# Antibody substitutions against a Mor transcription activator domain

The target is a Mor transcription activator domain-containing protein from Alteromonadaceae.

Target sequence: MTLSIDHFSNSGKIIARAVGPAAAYKLLEQFGGQSFYISRNPTAKHVASKKLGLAVHQALADLWPDQEFELPLKTFVDKRVRNDAIRADATRLSMRELVAKYTLSRGQIQEIIRGHQMSDNTHLEIQQLKLFEF

Starting Fv, each chain numbered sequentially: VH: QVQLVQSGAEVKKPGASVKLSCKASGYTLSSYDMNWVRQAPGQGLEWIGRIYPRYGVTSYAQKFQGRATLTADESTSTAYMELSSLRSEDTAVYFCARPDPRPFVGAFGYWGQGTLVTVSS VL: DIQMTQSPSSLSASVGDRVTITCRASQSINFNLNWYQQKPGKAPKLLIYAADLLDSGVPSRFSGSGSGTDFTLTISSLQPEDFATYYCQQGPGSLITFGQGTKVEIK

Computed backbone of the complex, before any changes:
């Protein structure tokens, strides 16, 4: 299953629109669920440049210089990719085979095959930051 | 929850300066940039500038460059906006505003109650 | 600074009408464009972010389109609660700019 923008939550889609789905996935793999500060002038020495490549880091800086964002989780993308794979396999595999292959309950697989869609708005997209309330 | 409480109304003469305050509660001031937006009577919204206190970065709309100064005091959880060389067209309600916490939205999710600044001779 | 120009500045429409509001940036802002609704005495409410992403809880009759310099907010079937002033806003980014607003009045 090829990774696409549609596999991302709304905030992930914005990243994928900026740098492409593969680079966005790598950003979430390396820094997902963390606050990520985008320096106005990233350098090759920066840890993010070393992990993502300077060109990707610079593309982020061109759009959002001096901005800090909490990044979405990679697991959202992984679940959407998995659910698409389940729907494709459902044309060829039995329910027993699907349960065995994906390690999900019959009920979960039935909902996925029936066309259940994960919301584009995750807890990150609507969550207020509670760490700073006293 | 998150609250932004602004200083009271000001009446100023042309040529004077005004310094407005915005006290933040319910979050750590340095965790988000603080923005200042004004709205003249019967007019639209006009962004003045932004300070990101953690990194000491300020940005100003060109119209306000050289007249507006944004500062923040972490110890009192208070942001400040000073506007100098006041003119009658500076009469407006001035808001402090903090971004929505969602990444890449850039919308202002939390607003102070506004401070009316009246500039008249 | 980037200038944001909205058109029209005001309009009158009937319930059920399709309403279109445009916003033009003086230079490319890619997809960094938000739409707000503001009712008198209230803070603006986000409708659409990143040009075309609908905020949570916003009715599906609202939609956004565009990229680069030209952007559109569409209300597919105007409702009585939709009379308000609408603003486009360039951002996130190093600078933030609002359009001058479009007042929508219900006939």

All structures and binding changes here are computed predictions, not laboratory observations.

## Heavy T28N

Would you expect heavy T28N to loosen the binder's hold?

Prediction: No, the hold is about the same. Neither polar side chain makes a lasting target contact from this CDR-H1 position. The starting design remains the incumbent, the best so far.

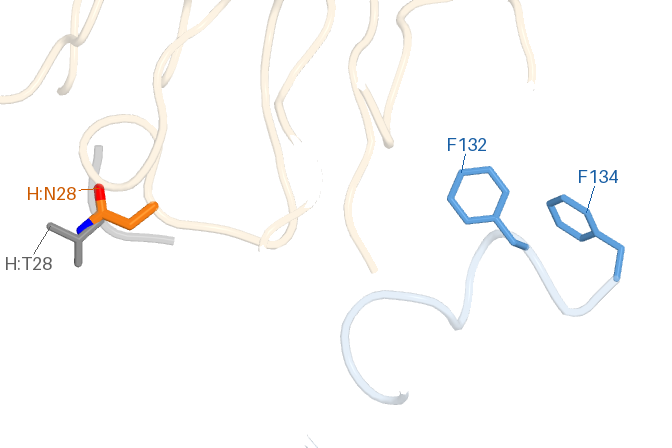
Heavy T28N with target F132 and F134, showing the old side chain gray, the new orange and the target blue. The close-ups each come from a single predicted structure, whose polar contacts are dashed; the text counts only contacts that most of the models share.

## Heavy R102D + light P92Y

If we make heavy R102D + light P92Y, do we lose affinity?

Prediction: Yes, it falls sharply. In the incumbent, heavy R102 (CDR-H3) rests against target I126, and light P92 (CDR-L3) against target W64. Reversed charge or added bulk could be responsible, but the mutant cannot be placed reliably.

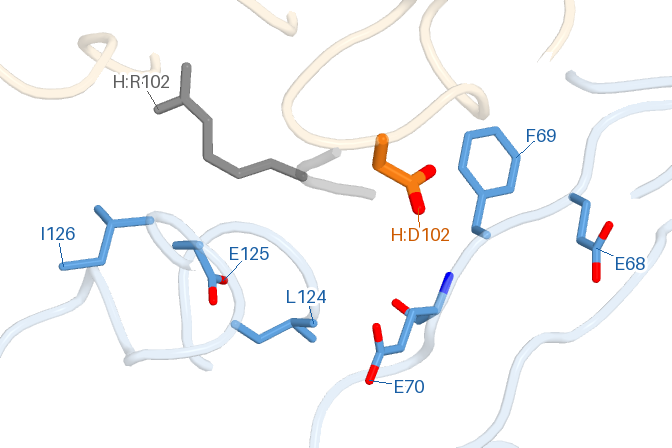
Heavy R102D overlaid on the earlier pose, with target E70, E125 and I126.

## Heavy G26D + heavy R50S

Could you explain how heavy G26D + heavy R50S affects target recognition?

Prediction: Recognition suffers. Heavy G26 has no steady target contact, and heavy R50 (CDR-H2) only grazes target Q67. With the mutant's pose uncertain, contacts do not explain the loss.

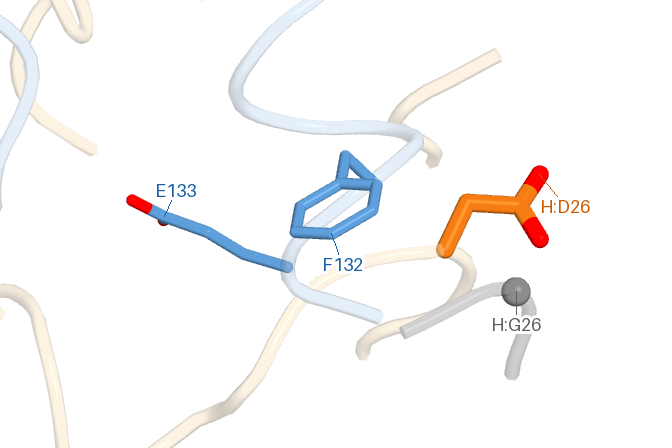
Heavy G26D with target F132 and E133.

## Heavy G26H + heavy F104W + light D52A + light S94T

Can heavy G26H + heavy F104W + light D52A + light S94T out-bind the incumbent?

Prediction: No, it falls short, with no dependable pose. Heavy F104 (CDR-H3) nestles among target I14, I15, W64, F69 and L71, where tryptophan may fit poorly. Alanine cannot keep the salt bridge from light D52 (CDR-L2) to target R17. The other positions make little or no contact.

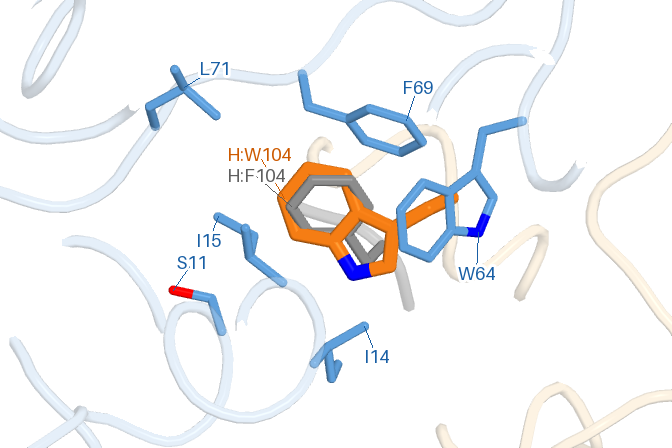
Heavy F104W overlaid on the earlier pose, with target I14, W64 and F69.

## Heavy P103E + light Y49M

How is binding affected by heavy P103E + light Y49M?

Prediction: Negatively, and the pose is uncertain. Heavy P103 lies against target S11, F69 and E70, so glutamate might meet a like charge. Framework residue light Y49 touches target I14 and hydrogen-bonds to target N10 through a hydroxyl that methionine lacks.

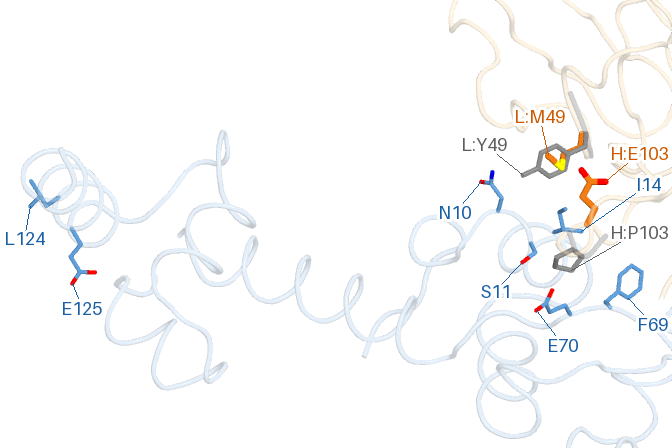
Heavy P103E + light Y49M with target N10, I14, F69 and E70.

## Heavy S31L + heavy R102Y + light N32S + light L53H

Would you expect heavy S31L + heavy R102Y + light N32S + light L53H to loosen the hold?

Prediction: Yes, greatly, leaving no reliable pose. Heavy R102 again loses its charge, and light L53, which leans on target N10 and I14, becomes more polar. Heavy S31 and light N32 have little or no contact to lose. No single substitution can be blamed.

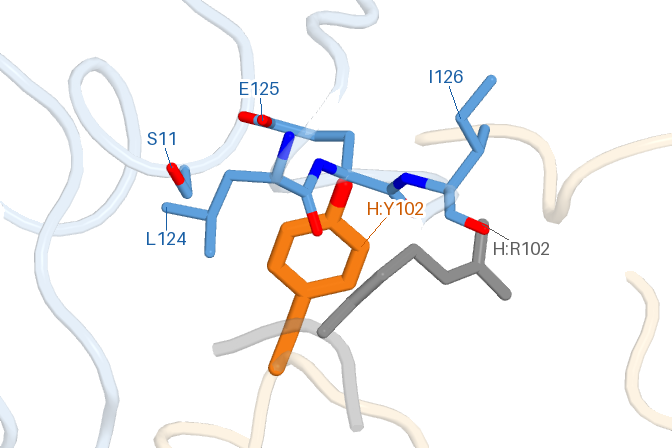
Heavy R102Y overlaid on the earlier pose, with target E125 and I126.

## Heavy Y55W + heavy R102N + heavy P103M + heavy F104D

If we make heavy Y55W + heavy R102N + heavy P103M + heavy F104D, do we lose affinity?

Prediction: Yes, it falls. Heavy Y55 (CDR-H2) gives up the side chain that touches target Y37 and hydrogen-bonds to target E68. The CDR-H3 tip is also rewritten, with aspartate replacing a ring in hydrophobic surroundings. Burying that charge could be costly, though the pose is unresolved.

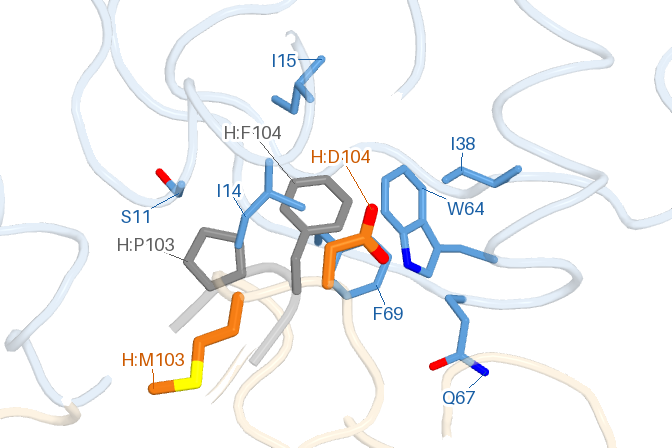
Heavy F104D + heavy P103M overlaid on the earlier pose, with target I14, W64 and F69.

## Heavy R102S

What does heavy R102S do to target recognition?

Prediction: Recognition suffers badly, and the pose becomes uncertain. This mutant isolates the arginine, whose contact with target I126 seems too modest to explain the loss. Its long reach and positive charge may suit this acidic region, consistent with aspartate, tyrosine and asparagine also appearing in weaker mutants.

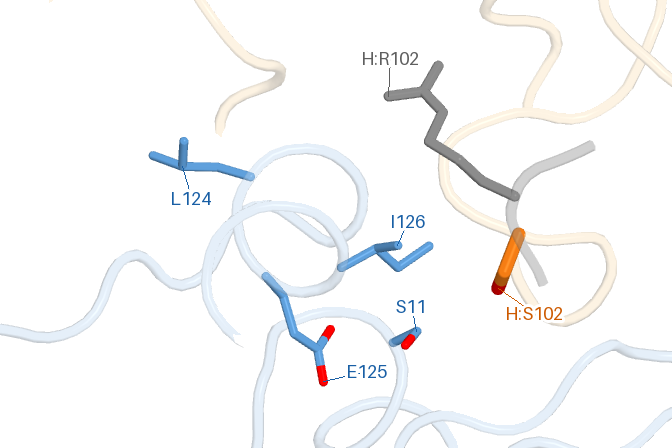
Heavy R102S with target L124, E125 and I126.

## Heavy Y55T

Can heavy Y55T out-bind the incumbent?

Prediction: No, it falls short. No trustworthy pose emerges, but threonine is probably too short to both cover target Y37 and hydrogen-bond to target E68, as tyrosine does.

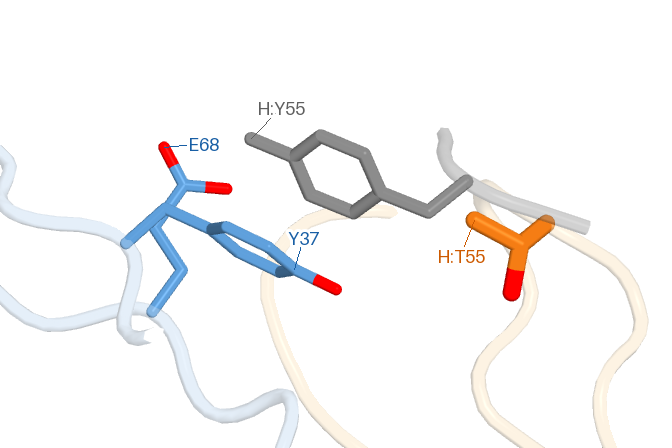
Heavy Y55T with target Y37 and E68.

## Light F31G

How is binding affected by light F31G?

Prediction: Positively, and this mutant becomes the incumbent. Glycine abandons the CDR-L1 ring's packing against target I14, R17, A18 and W64, and light L53 loses target I14. Meanwhile, light G93 gains a backbone-to-backbone hydrogen bond with target L63. Perhaps the phenylalanine's particular placement hindered that approach.

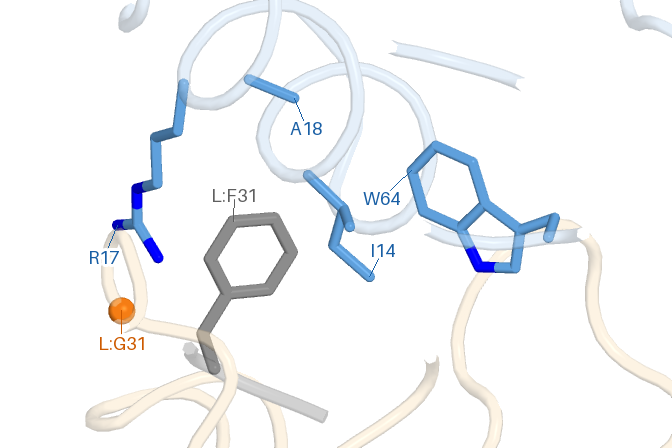
Light F31G with target I14, R17, A18 and W64.

## Heavy Y52T + light N32V + light D52I + light G93D

Would you expect heavy Y52T + light N32V + light D52I + light G93D to loosen the hold?

Prediction: Yes, greatly, and the pose is doubtful. The ring of heavy Y52, which meets target Q67, is gone, as is the charge pairing light D52 with target R17. Aspartate at light 93 might disturb the backbone bond to target L63, which light N32 only brushes.

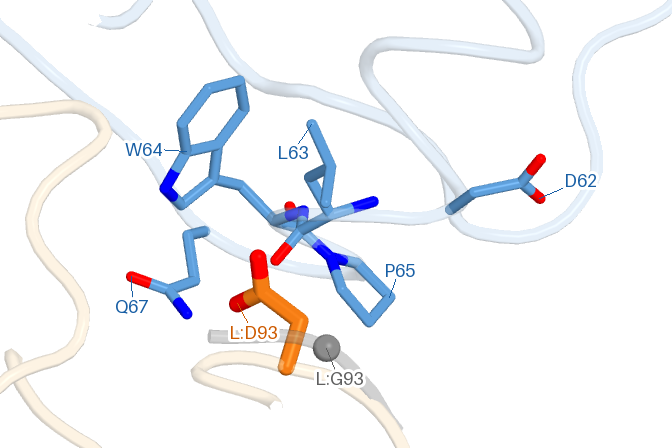
Light G93D overlaid on the earlier pose, with target D62, L63 and W64.

## Light G31Y + light P92M

If we make light G31Y + light P92M, do we lose affinity?

Prediction: No, we gain a great deal, and have a new incumbent. Light Y31 packs against target R17, so a ring can be accommodated here. Light M92 keeps proline's contact with target L63 but not W64.

The pose shifts: heavy F104 leaves target W64 and L71, and heavy V105 takes up target W64. At target E68, heavy Y52 gains a hydrogen bond and heavy Y55 adds packing. The benefit may come from this reseating, and belongs to the pair.

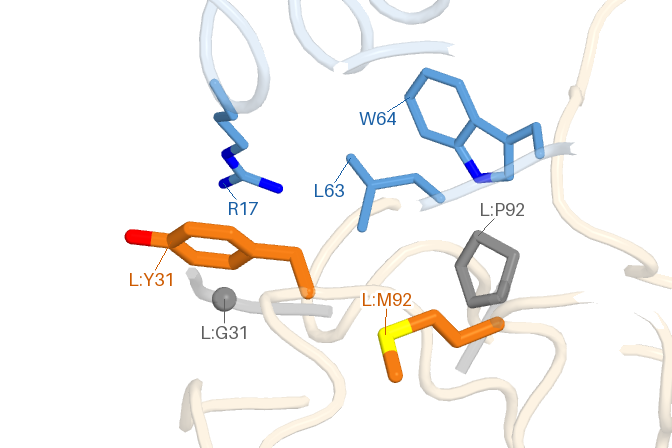
Light P92M + light G31Y with target R17, L63 and W64.

## Heavy R50T + heavy V105I + light Y31R + light D52R

How does heavy R50T + heavy V105I + light Y31R + light D52R change target recognition?

Prediction: Recognition suffers badly, with no credible pose. Both light-chain partners of target R17 become arginines, plausibly replacing packing and a salt bridge with repulsion. Heavy V105 also grows beside target W64, while heavy R50 has only glancing contacts to lose.

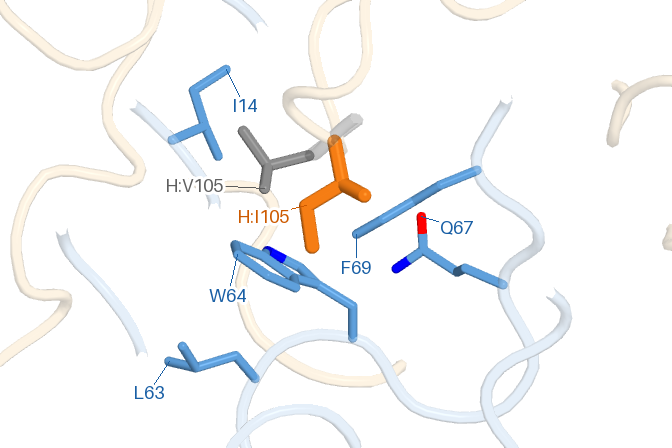
Heavy V105I overlaid on the earlier pose, with target I14, W64 and F69.

## Heavy F104Y + light N32R

Can heavy F104Y + light N32R out-bind the incumbent?

Prediction: No, it falls short. Heavy 104 trades packing on target S11 and I14 for a backbone hydrogen bond with target W64, while light 32 loses its hydrogen bond to that residue. The pose moves, bringing heavy R102 to target F69 and the E68 backbone. However, heavy Y52 and heavy R54 lose their hydrogen bond and salt bridge to target E68, which may outweigh the gains.

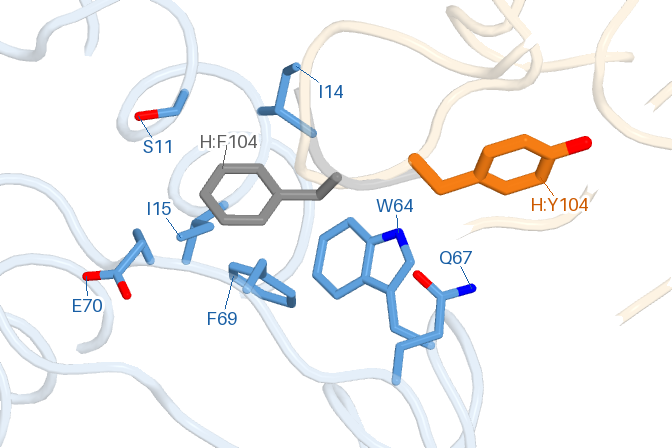
Heavy F104Y with target S11, I14, W64 and F69.

## Heavy Y32R + heavy Y52F + heavy F104Y + light N32S

How is binding affected by heavy Y32R + heavy Y52F + heavy F104Y + light N32S?

Prediction: Positively, making this mutant the incumbent. Heavy Y104 now lies against target Q67 and F69, heavy F52 keeps the packing on target Q67 and E68, and light N30 gains target L63. Yet hydrogen bonds vanish from heavy 32, heavy 52, light 32 and light Y49, so contacts only partly explain the gain.

Heavy R32 only skims target E68 and E70, though its charge may help. Heavy F104Y also appears in the previous, weaker mutant, so its companions evidently matter.

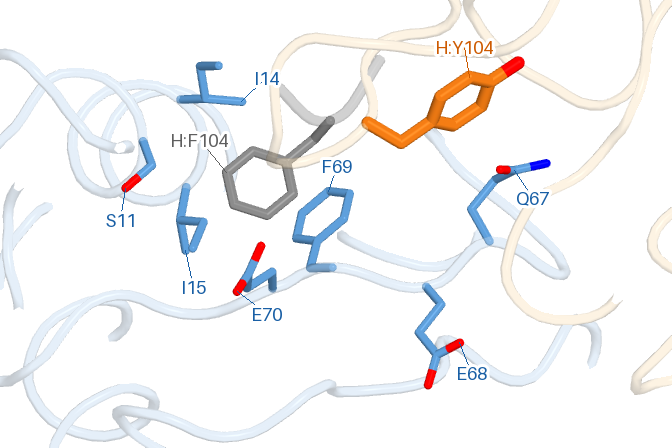
Heavy F104Y with target Q67, E68 and F69.

## Heavy R50Y + heavy Y55V + heavy Y104H + light S94T

Would you expect heavy R50Y + heavy Y55V + heavy Y104H + light S94T to loosen the hold?

Prediction: Yes, it loosens. Heavy Y50 gains a hydrogen bond to target D66, but heavy V55 loses target E68 while keeping Y37. Heavy H104 gives up packing on target Q67 and F69, and light 94 swaps a hydrogen bond to target R40 for contact with target P65. Together, these losses probably dominate.

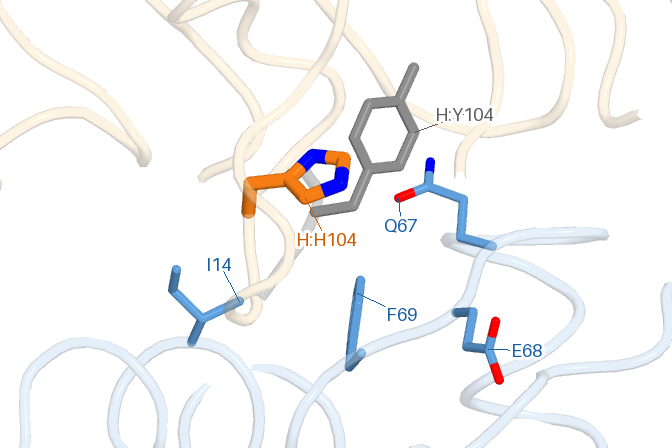
Heavy Y104H with target I14, Q67 and F69.

## What the predictions favor

The best design carries heavy Y32R + heavy Y52F + heavy F104Y + light F31Y + light N32S + light P92M. It is predicted to bind far better than the start, with a confidently modelled interface.

Final sequence: VH: QVQLVQSGAEVKKPGASVKLSCKASGYTLSSRDMNWVRQAPGQGLEWIGRIFPRYGVTSYAQKFQGRATLTADESTSTAYMELSSLRSEDTAVYFCARPDPRPYVGAFGYWGQGTLVTVSS VL: DIQMTQSPSSLSASVGDRVTITCRASQSINYSLNWYQQKPGKAPKLLIYAADLLDSGVPSRFSGSGSGTDFTLTISSLQPEDFATYYCQQGMGSLITFGQGTKVEIK

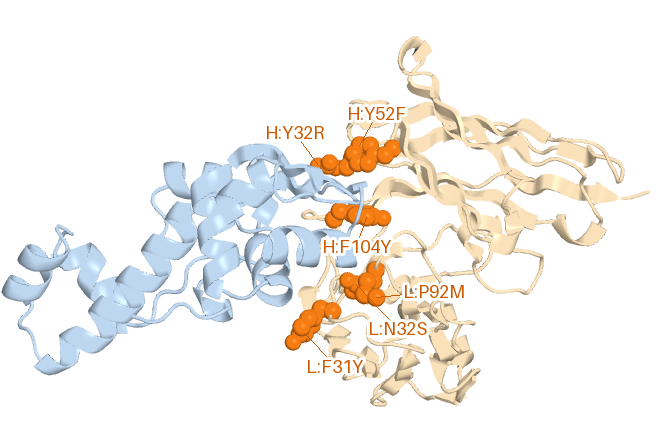
The final complex, with the target pale blue, the binder pale orange and side chains differing from the start as orange spheres.

Along the target's acidic strand, the predictions favor arginines at heavy 54 and 102, salt-bridging target E68 and E70 respectively. Tyrosine at heavy 55 spans target Y37 and E68, beside an aromatic ring at heavy 52. Proline, an aromatic residue and valine at heavy 103–105 cover the largely hydrophobic surface around target I14, W64 and F69.

On the light chain, they favor aspartate at 52 and tyrosine at 31 against target R17, and nonpolar packing from positions 49, 50 and 53 on target I14. Methionine at light 92 and glycine at light 93 engage target L63, while serine at light 94 hydrogen-bonds to target R40.

The clearest things to avoid are replacing heavy R102 and shortening heavy Y55. Combined mutants also argue, less directly, against acidic residues at the CDR-H3 tip, removing light D52, and positive charges facing target R17.